# Nanobody edits against a YCII-related domain-containing protein

The target was the YCII-related domain-containing protein of *Duganella guangzhouensis*.

Target sequence: MTRVTFLARRSVMPTTKYVLFYKPDPAAFPKAGALFPSHVAHFSAFREQGRLISFGAFADLVGHGSMGIFPSKADAEEFVKNDPFVKEGIVATHEIREWTDSVG

Starting nanobody, numbered sequentially: QVQLQESGGGLVQPGGSLRLSCAASGSTFGIVIMGWYRQAPGKQRELVAAITDTGNTDYADSVKGRFTISRDNAKNTVYLQMNSLKPEDTAVYYCTAVNLRDPEQYWGQGTQVTVSS

Structure prediction before any mutation:
């Protein structure tokens, strides 16, 4: 019995995602060094659980910050709530924007 | 992988000065924070000073006005100018760095600073 495995074309089905923007506190950011291992553990755990799609820094991280892409608003909100960088004041402000991902 | 090498420690009398240096080697592209921690006997390691690649600084309250951190990005080197040294500054001083491309905090071997009459 031969099973035909169809490799489906990547359809362009828009999905809703949530983009978290972090703005660091420039005065606090020099202190972030000791917190990086826990921050990395935090976003790595979310990624492994499928609760984080992507996370990274803009060029000029202190001036422009970082962002993450999440499959749900609840995941983004819980990520912020439990992020060591937020808890310890490395992040001055954050914003979550709903985002229509036109390519999947 | 980042390797950090401290130099400039030693014995100095109260009121004296020392300049610590720390050079980073290996995979140094993307180092965003360099800094100094210190650990005195029987105490926990504490942040002394840190500097970002864009020049933002932070200092422990106990060293403000006496210590100055600076950085030469082209040489991947951080400096700590320590003036008006006190016996309380006696510690092993550790250089640190954070690299965004491998976002861990890296540590040097440490250099002893002893402030004693």
């Amino acid at each position: 019995m031969t099973r035909v495995t169809f490799l489906a074309r990547r359809s362009v089905m828009p999905t809703t995602k949530y983009v978290l923007f972090y703005k660091p506190d420039p005065a606090a950011f020099p202190k972030a060094g000791a917190l990086f291992p826990s921050h990395v553990a935090h976003f790595s755990a979310f990624r492994e659980q499928g609760r984080l799609i992507s996370f990274g820094a803009f060029a000029d991280l202190v001036g422009h910050g970082s962002m993450g892409i999440f499959p749900s608003k609840a995941d983004a909100e819980e990520f912020v709530k439990n992020d060591p960088f937020v808890k310890e004041g490395i992040v001055a402000t954050h914003e979550i924007r709903e985002w229509t991902d036109s390519v999947g | 992988q980042v390797q950090l090498q401290e130099s400039g420690g030693g014995l100095v009398q109260p009121g004296g000065s020392l300049r610590l240096s720390c050079a980073a080697s290996g995979s140094t592209f993307g180092i965003v924070i360099m800094g100094w921690y210190r650990q005195a006997p029987g105490k926990q390691r504490e942040l002394v000073a840190a500097i970002t690649d864009t020049g933002n600084t932070d200092y422990a309250d106990s060293v403000k006005g006496r210590f100055t951190i600076s950085r030469d990005n082209a040489k991947n080197t951080v400096y700590l100018q320590m003036n008006s040294l006190k016996p309380e500054d006696t510690a092993v001083y550790y250089c640190t760095a954070v690299n965004l491309r491998d976002p861990e905090q890296y540590w040097g071997q440490g250099t002893q600073v002893t402030v004693s009459s």

All structures and outcomes below were predicted by computation, and none was measured experimentally.

## Round 1: L100→F

With L100→F, the complex was predicted to form more readily. The binder's CDR3 leucine had contacted target F36 and L61. Phenylalanine kept these and reached target F29 and F85, suggesting that its ring filled this hydrophobic patch better. The variant became the baseline.

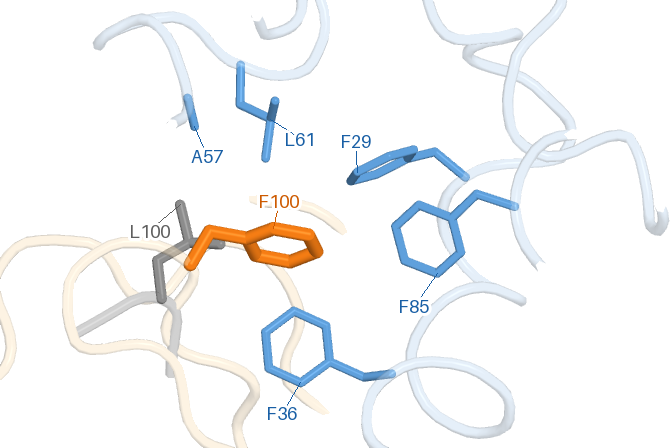
L100→F beside target F29, F36, L61 and F85, with the old side chain gray, the new one orange and target residues blue. Each close-up shows one of several predicted models, with close polar atoms joined by dashes; the discussion ignores those that don't recur across predictions.

## Round 2: I33→L + F100→L

The I33→L + F100→L variant was expected to bind far less tightly than the baseline. In CDR1, residue 33 exchanged target F29 and A32 for P30, while the restored L100 retained only target L61. Both positions thus lost contact with target aromatic rings, a likely cost. The baseline was kept.

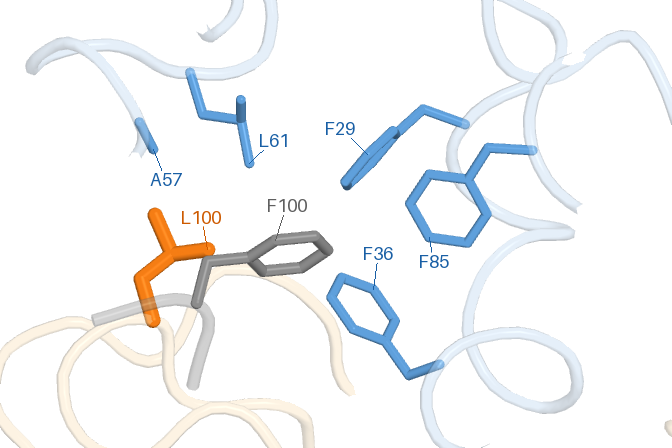
F100→L beside target F29, F36 and L61.

## Round 3: V32→T + Q105→F

Following V32→T + Q105→F, the modelled complex was about equally stable. Threonine, shaped like valine, preserved CDR1 contact with target F29 and L61. In CDR3, F105 gave up glutamine's hydrogen bond to the target G33 backbone but lay against G33 and F36, possibly an even trade. Neither edit was retained.

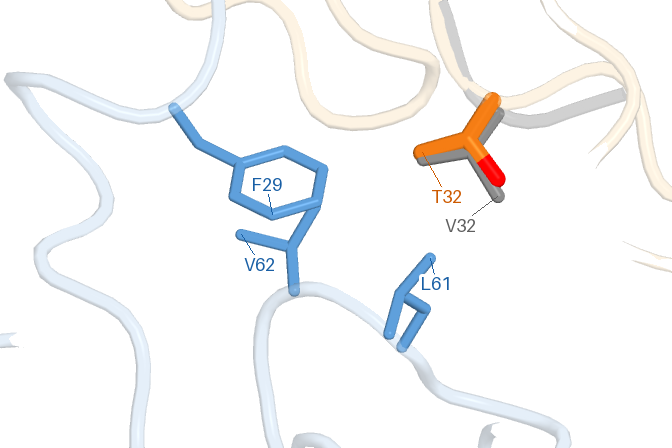
V32→T beside target F29, L61 and V62.

## Round 4: V32→I + I33→K

V32→I + I33→K greatly weakened predicted binding, leaving no reliable placement of the binder. The original CDR1 residues had covered target F29, A32 and L61. A charged lysine probably suited that nonpolar surface poorly, although the larger residue 32 may also have interfered. Both edits were dropped.

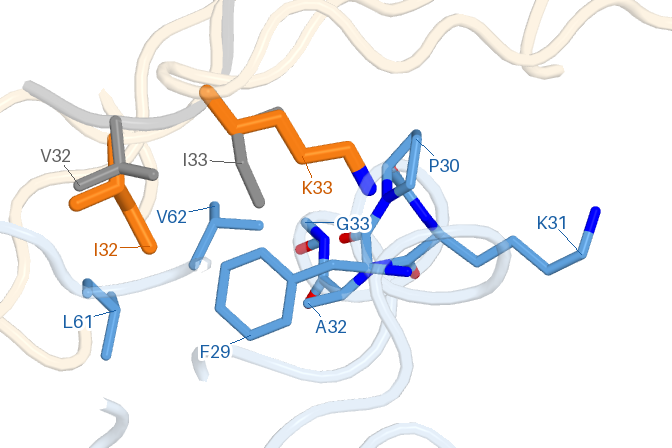
V32→I + I33→K overlaid on the baseline pose, near target F29, A32 and L61.

## Round 5: T57→F + V98→I + P103→V

In this model, T57→F + V98→I + P103→V appeared to leave the binder better at binding. In CDR3, I98 added target G33 to the existing F36 contact, while V103 kept target V40 and F43 but lost F36. F57 in CDR2 only grazed target A27 and P30.

Binder D58 lost its salt bridge to target K31, and binder I33 left target A32. Fuller nonpolar packing at position 98 may have compensated, but no edit was isolated. The variant became the baseline.

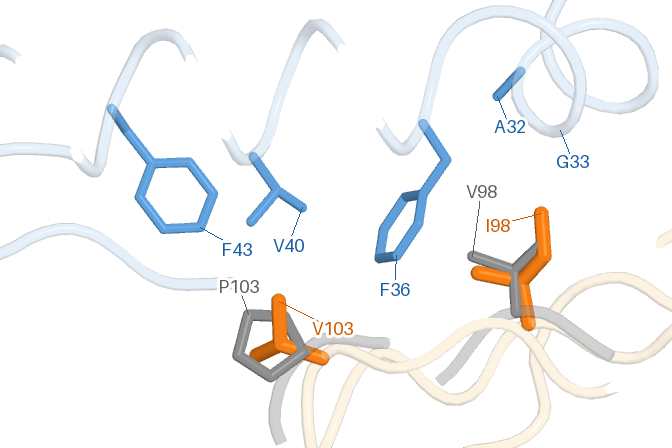
P103→V + V98→I beside target G33, F36, V40 and F43.

## Round 6: A50→Y + I98→N + F100→I

With A50→Y + I98→N + F100→I, the complex was predicted to form far less readily, and its arrangement was uncertain. Tyrosine added bulk where CDR2 met target P30, asparagine brought polarity toward target F36, and isoleucine replaced the ring contacting target F29, F36 and L61. Any could have contributed, and none was kept.

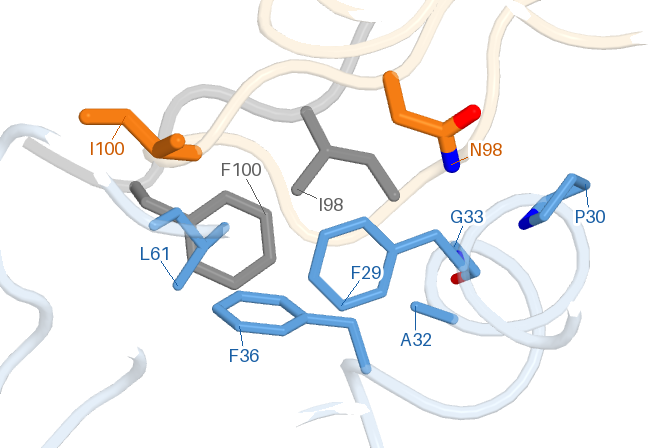
F100→I + I98→N beside target F29, G33, F36 and L61.

## Round 7: T52→L

The T52→L variant was expected to bind about as well as the baseline. Leucine met the same target residues, F29, P30 and V62, so this CDR2 position apparently did not need a hydroxyl. Gains elsewhere, including binder Q105's hydrogen bond to target G33, accompanied losses such as binder V103's contact with target V40. T52 stayed.

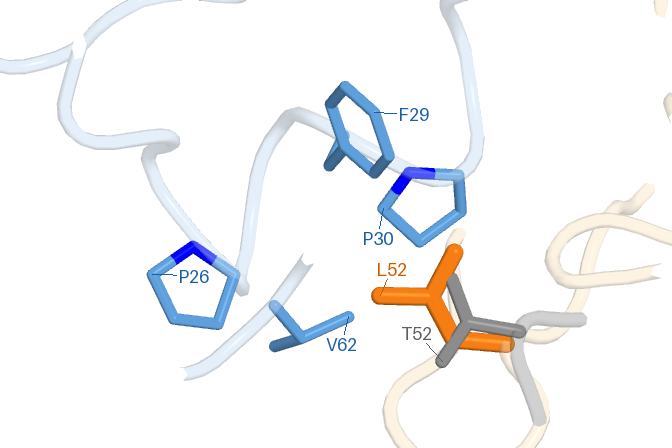
T52→L beside target F29, P30 and V62.

## Round 8: I33→T + A50→K + I51→K

Following I33→T + A50→K + I51→K, the modelled complex was much less stable, with no dependable binding orientation. Binder I33 had contacted target F29, A50 had rested on target P30, and I51 had only brushed it. Added polarity and long, charged side chains plausibly disrupted this nonpolar fit. The baseline stood.

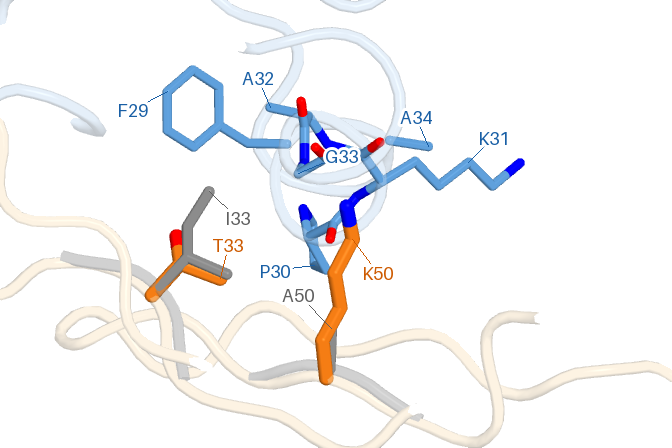
I33→T + A50→K overlaid on the baseline pose, near target F29 and P30.

## Round 9: A50→V

A50→V weakened predicted binding. Valine still touched target P30, but binder framework residue Y37 lost its hydrogen bond to the target A34 backbone, T52 left target V62, and D58 left P30. The D58 salt bridge to target K31 returned without rescuing the design. The extra bulk probably shifted the binder, and alanine was retained.

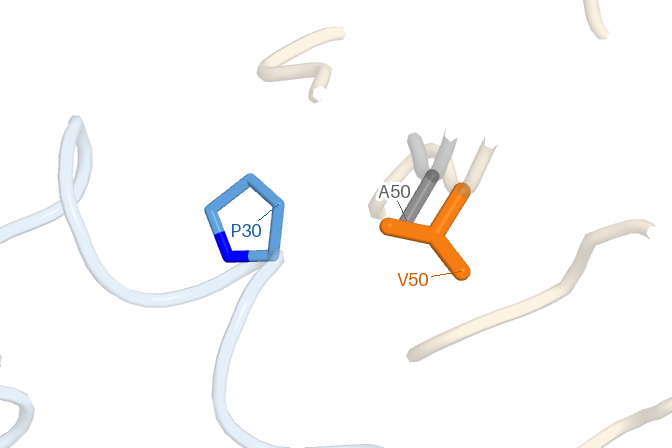
A50→V beside target P30.

## Round 10: T54→S

In this model, T54→S appeared to leave the binder no better or worse at binding. The CDR2 serine sat against target V62, which threonine had only skimmed, suggesting that this contact contributed little. The edit was not adopted.

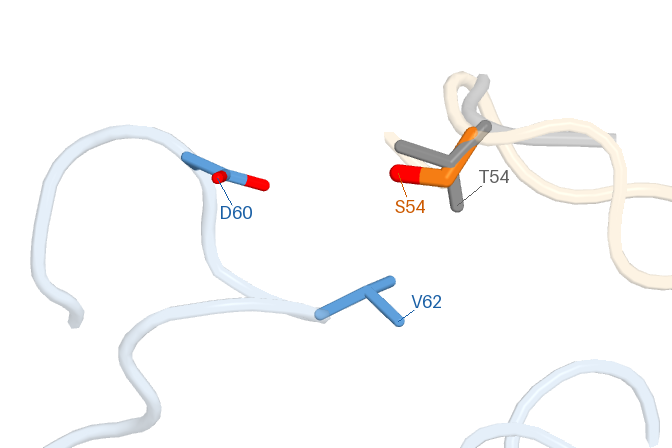
T54→S beside target D60 and V62.

## Round 11: I33→V + D58→N

With I33→V + D58→N, the complex was predicted to form more readily. V33 kept target F29 and added P30. N58 maintained contact with target P30 and K31 and formed a hydrogen bond to the A27 backbone, which an amide, unlike a charged carboxylate, can do as a donor.

Framework Y37 gained packing against target G33 and A34, and L47 against target K31, while binder V32 and T52 left target F29. The binder may have seated better, though the edits' contributions could not be separated. The variant became the baseline.

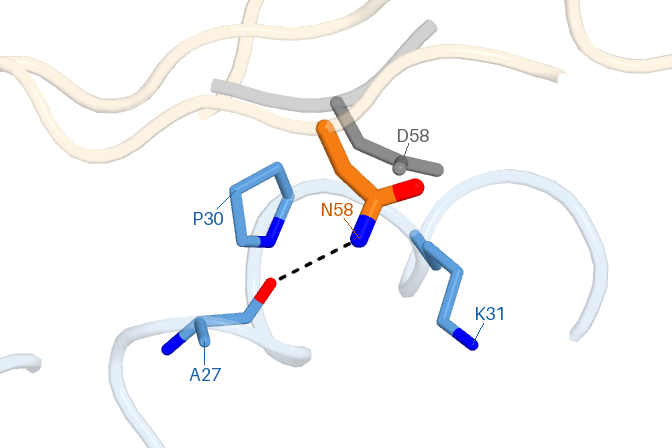
D58→N beside target A27, P30 and K31.

## Round 12: V32→L

The V32→L variant was expected to bind much less tightly than the baseline. Leucine added target F29 to the L61 contact, but binder T52 lost target V62 and N58 lost its hydrogen bond to target A27. The longer side chain may have displaced CDR2. Valine stayed.

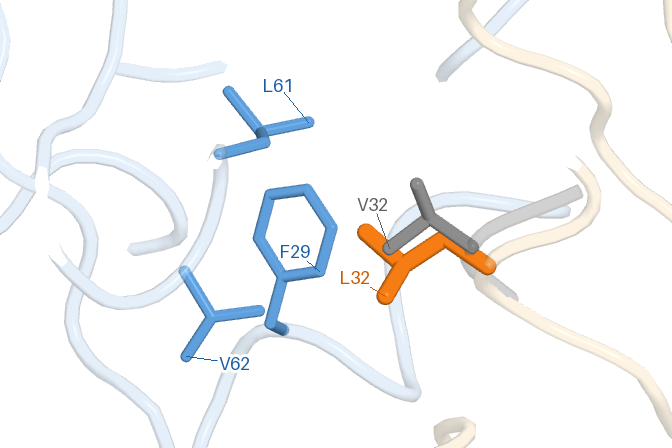
V32→L beside target F29, L61 and V62.

## Round 13: A50→T + F100→I + E104→K

Following A50→T + F100→I + E104→K, the modelled complex was far less stable. T50 hydrogen-bonded to the target P30 backbone, but I100 lost target F29 and F36, keeping only L61. Binder residue 104 remained marginal to target F36. Loss of the ring and crowding at position 50 were both plausible causes. The edits were discarded.

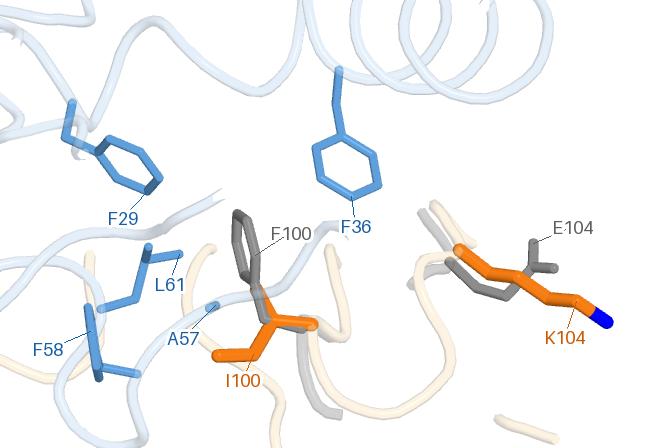
F100→I + E104→K beside target F29, F36 and L61.

## Round 14: A50→P + I51→M + T54→I

A50→P + I51→M + T54→I sharply weakened predicted binding, and the binder could not be placed with confidence. Of these CDR2 residues, only A50 had made substantial contact, with target P30. Proline may have distorted the backbone there, but the cause remained unresolved. The baseline was unchanged.

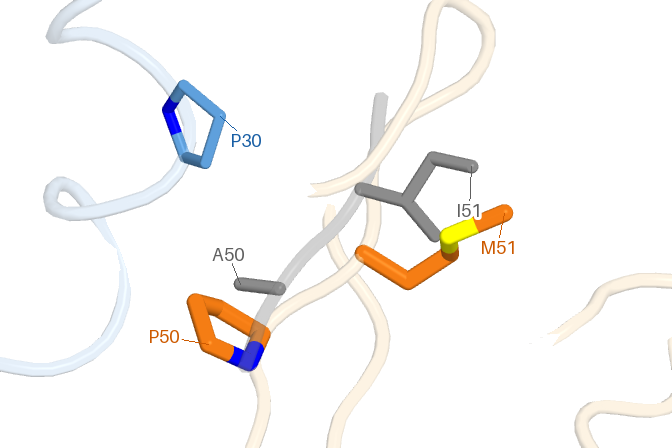
A50→P + I51→M beside target P30.

## Round 15: N56→K + N58→L + F100→M

In this model, N56→K + N58→L + F100→M appeared to leave the binder much worse at binding, without a credible docked position. Lysine introduced charge where N56 had met target P26, leucine could not supply N58's hydrogen bond to target A27, and flexible methionine replaced the ring against target F29, F36 and L61. Their effects were inseparable, and all were dropped.

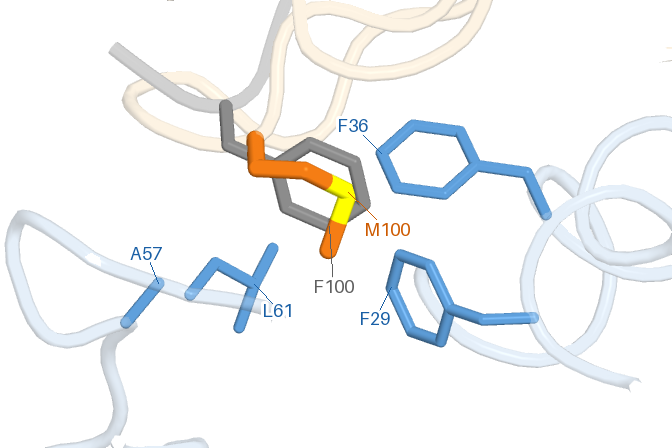
F100→M overlaid on the baseline pose, near target F29, F36 and L61.

## Round 16: F100→G + V103→I + E104→F

With F100→G + V103→I + E104→F, the complex was predicted to form much less readily. G100 lost target F29 and F36 and only grazed A57 and L61. I103 added target F36 to its F43 contact, while F104 stayed peripheral. Emptying the hydrophobic patch probably outweighed that gain, and the baseline was kept.

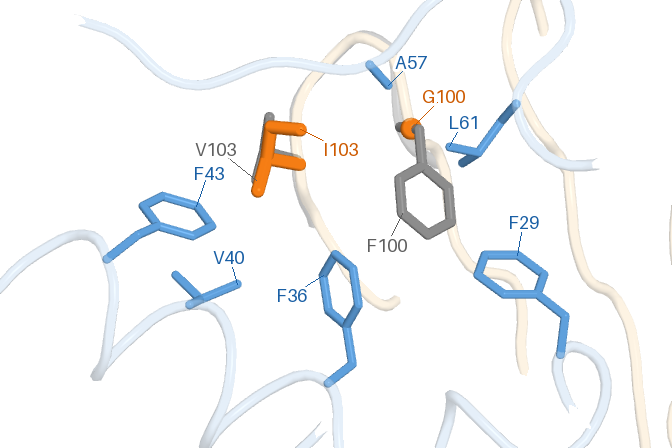
V103→I + F100→G beside target F29, F36, F43 and L61.

## Round 17: V32→Y + V103→A

The V32→Y + V103→A variant was expected to bind far less tightly, and yielded no trustworthy complex. Tyrosine may have been too large beside target L61, consistent with round 12, while alanine may have been too short to reach target F43. Neither edit was retained.

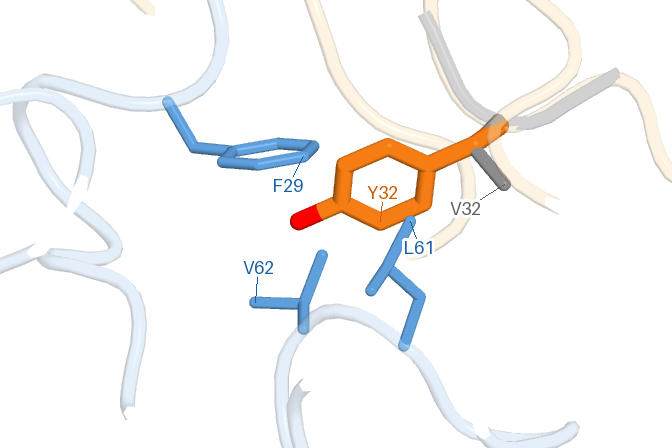
V32→Y overlaid on the baseline pose, near target F29, L61 and V62.

## Final design

The best design came from round 11 and carried I33→V + T57→F + D58→N + V98→I + L100→F + P103→V. It was predicted to bind far better than the starting nanobody, with a confidently modelled interface.

Final sequence: QVQLQESGGGLVQPGGSLRLSCAASGSTFGIVVMGWYRQAPGKQRELVAAITDTGNFNYADSVKGRFTISRDNAKNTVYLQMNSLKPEDTAVYYCTAINFRDVEQYWGQGTQVTVSS

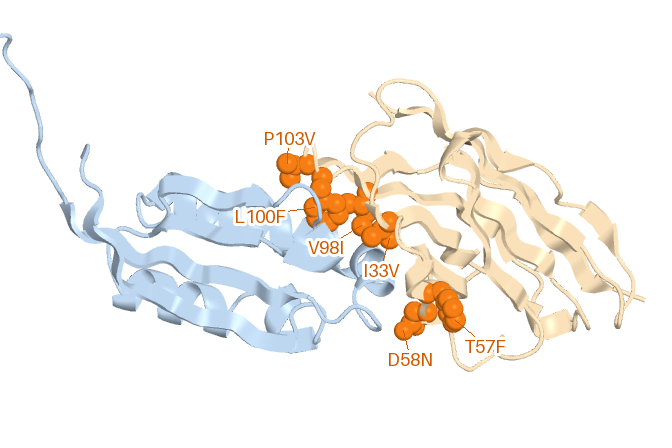
The final complex, with the target pale blue, the binder pale orange and side chains differing from the start as orange spheres.

## What the predictions favored

The predictions favored nonpolar coverage of the target's helical surface. The clearest preference was for phenylalanine at binder position 100, against target F29, F36 and L61; every variant that replaced it fared far worse, though always alongside other edits. Aliphatic binder residues I98 and V103 extended the coverage across target A32, G33, F36 and F43.

Compact side chains were favored nearby: alanine at binder position 50 against target P30, and a valine-sized residue at 32 against target L61. Enlarging either alone weakened predicted binding. Valine at 33, on target F29 and P30, was favored in combination with N58.

Binder N58, Y37 and Q105 supplied hydrogen bonds to the target backbone at A27, A34 and G33, respectively, whereas a salt bridge to target K31 appeared dispensable. Binder positions 52 and 54 tolerated the substitutions tried. Overall, the predictions argued against losing the ring at 100, adding bulk at 32 or 50, and placing charge against the target's nonpolar face.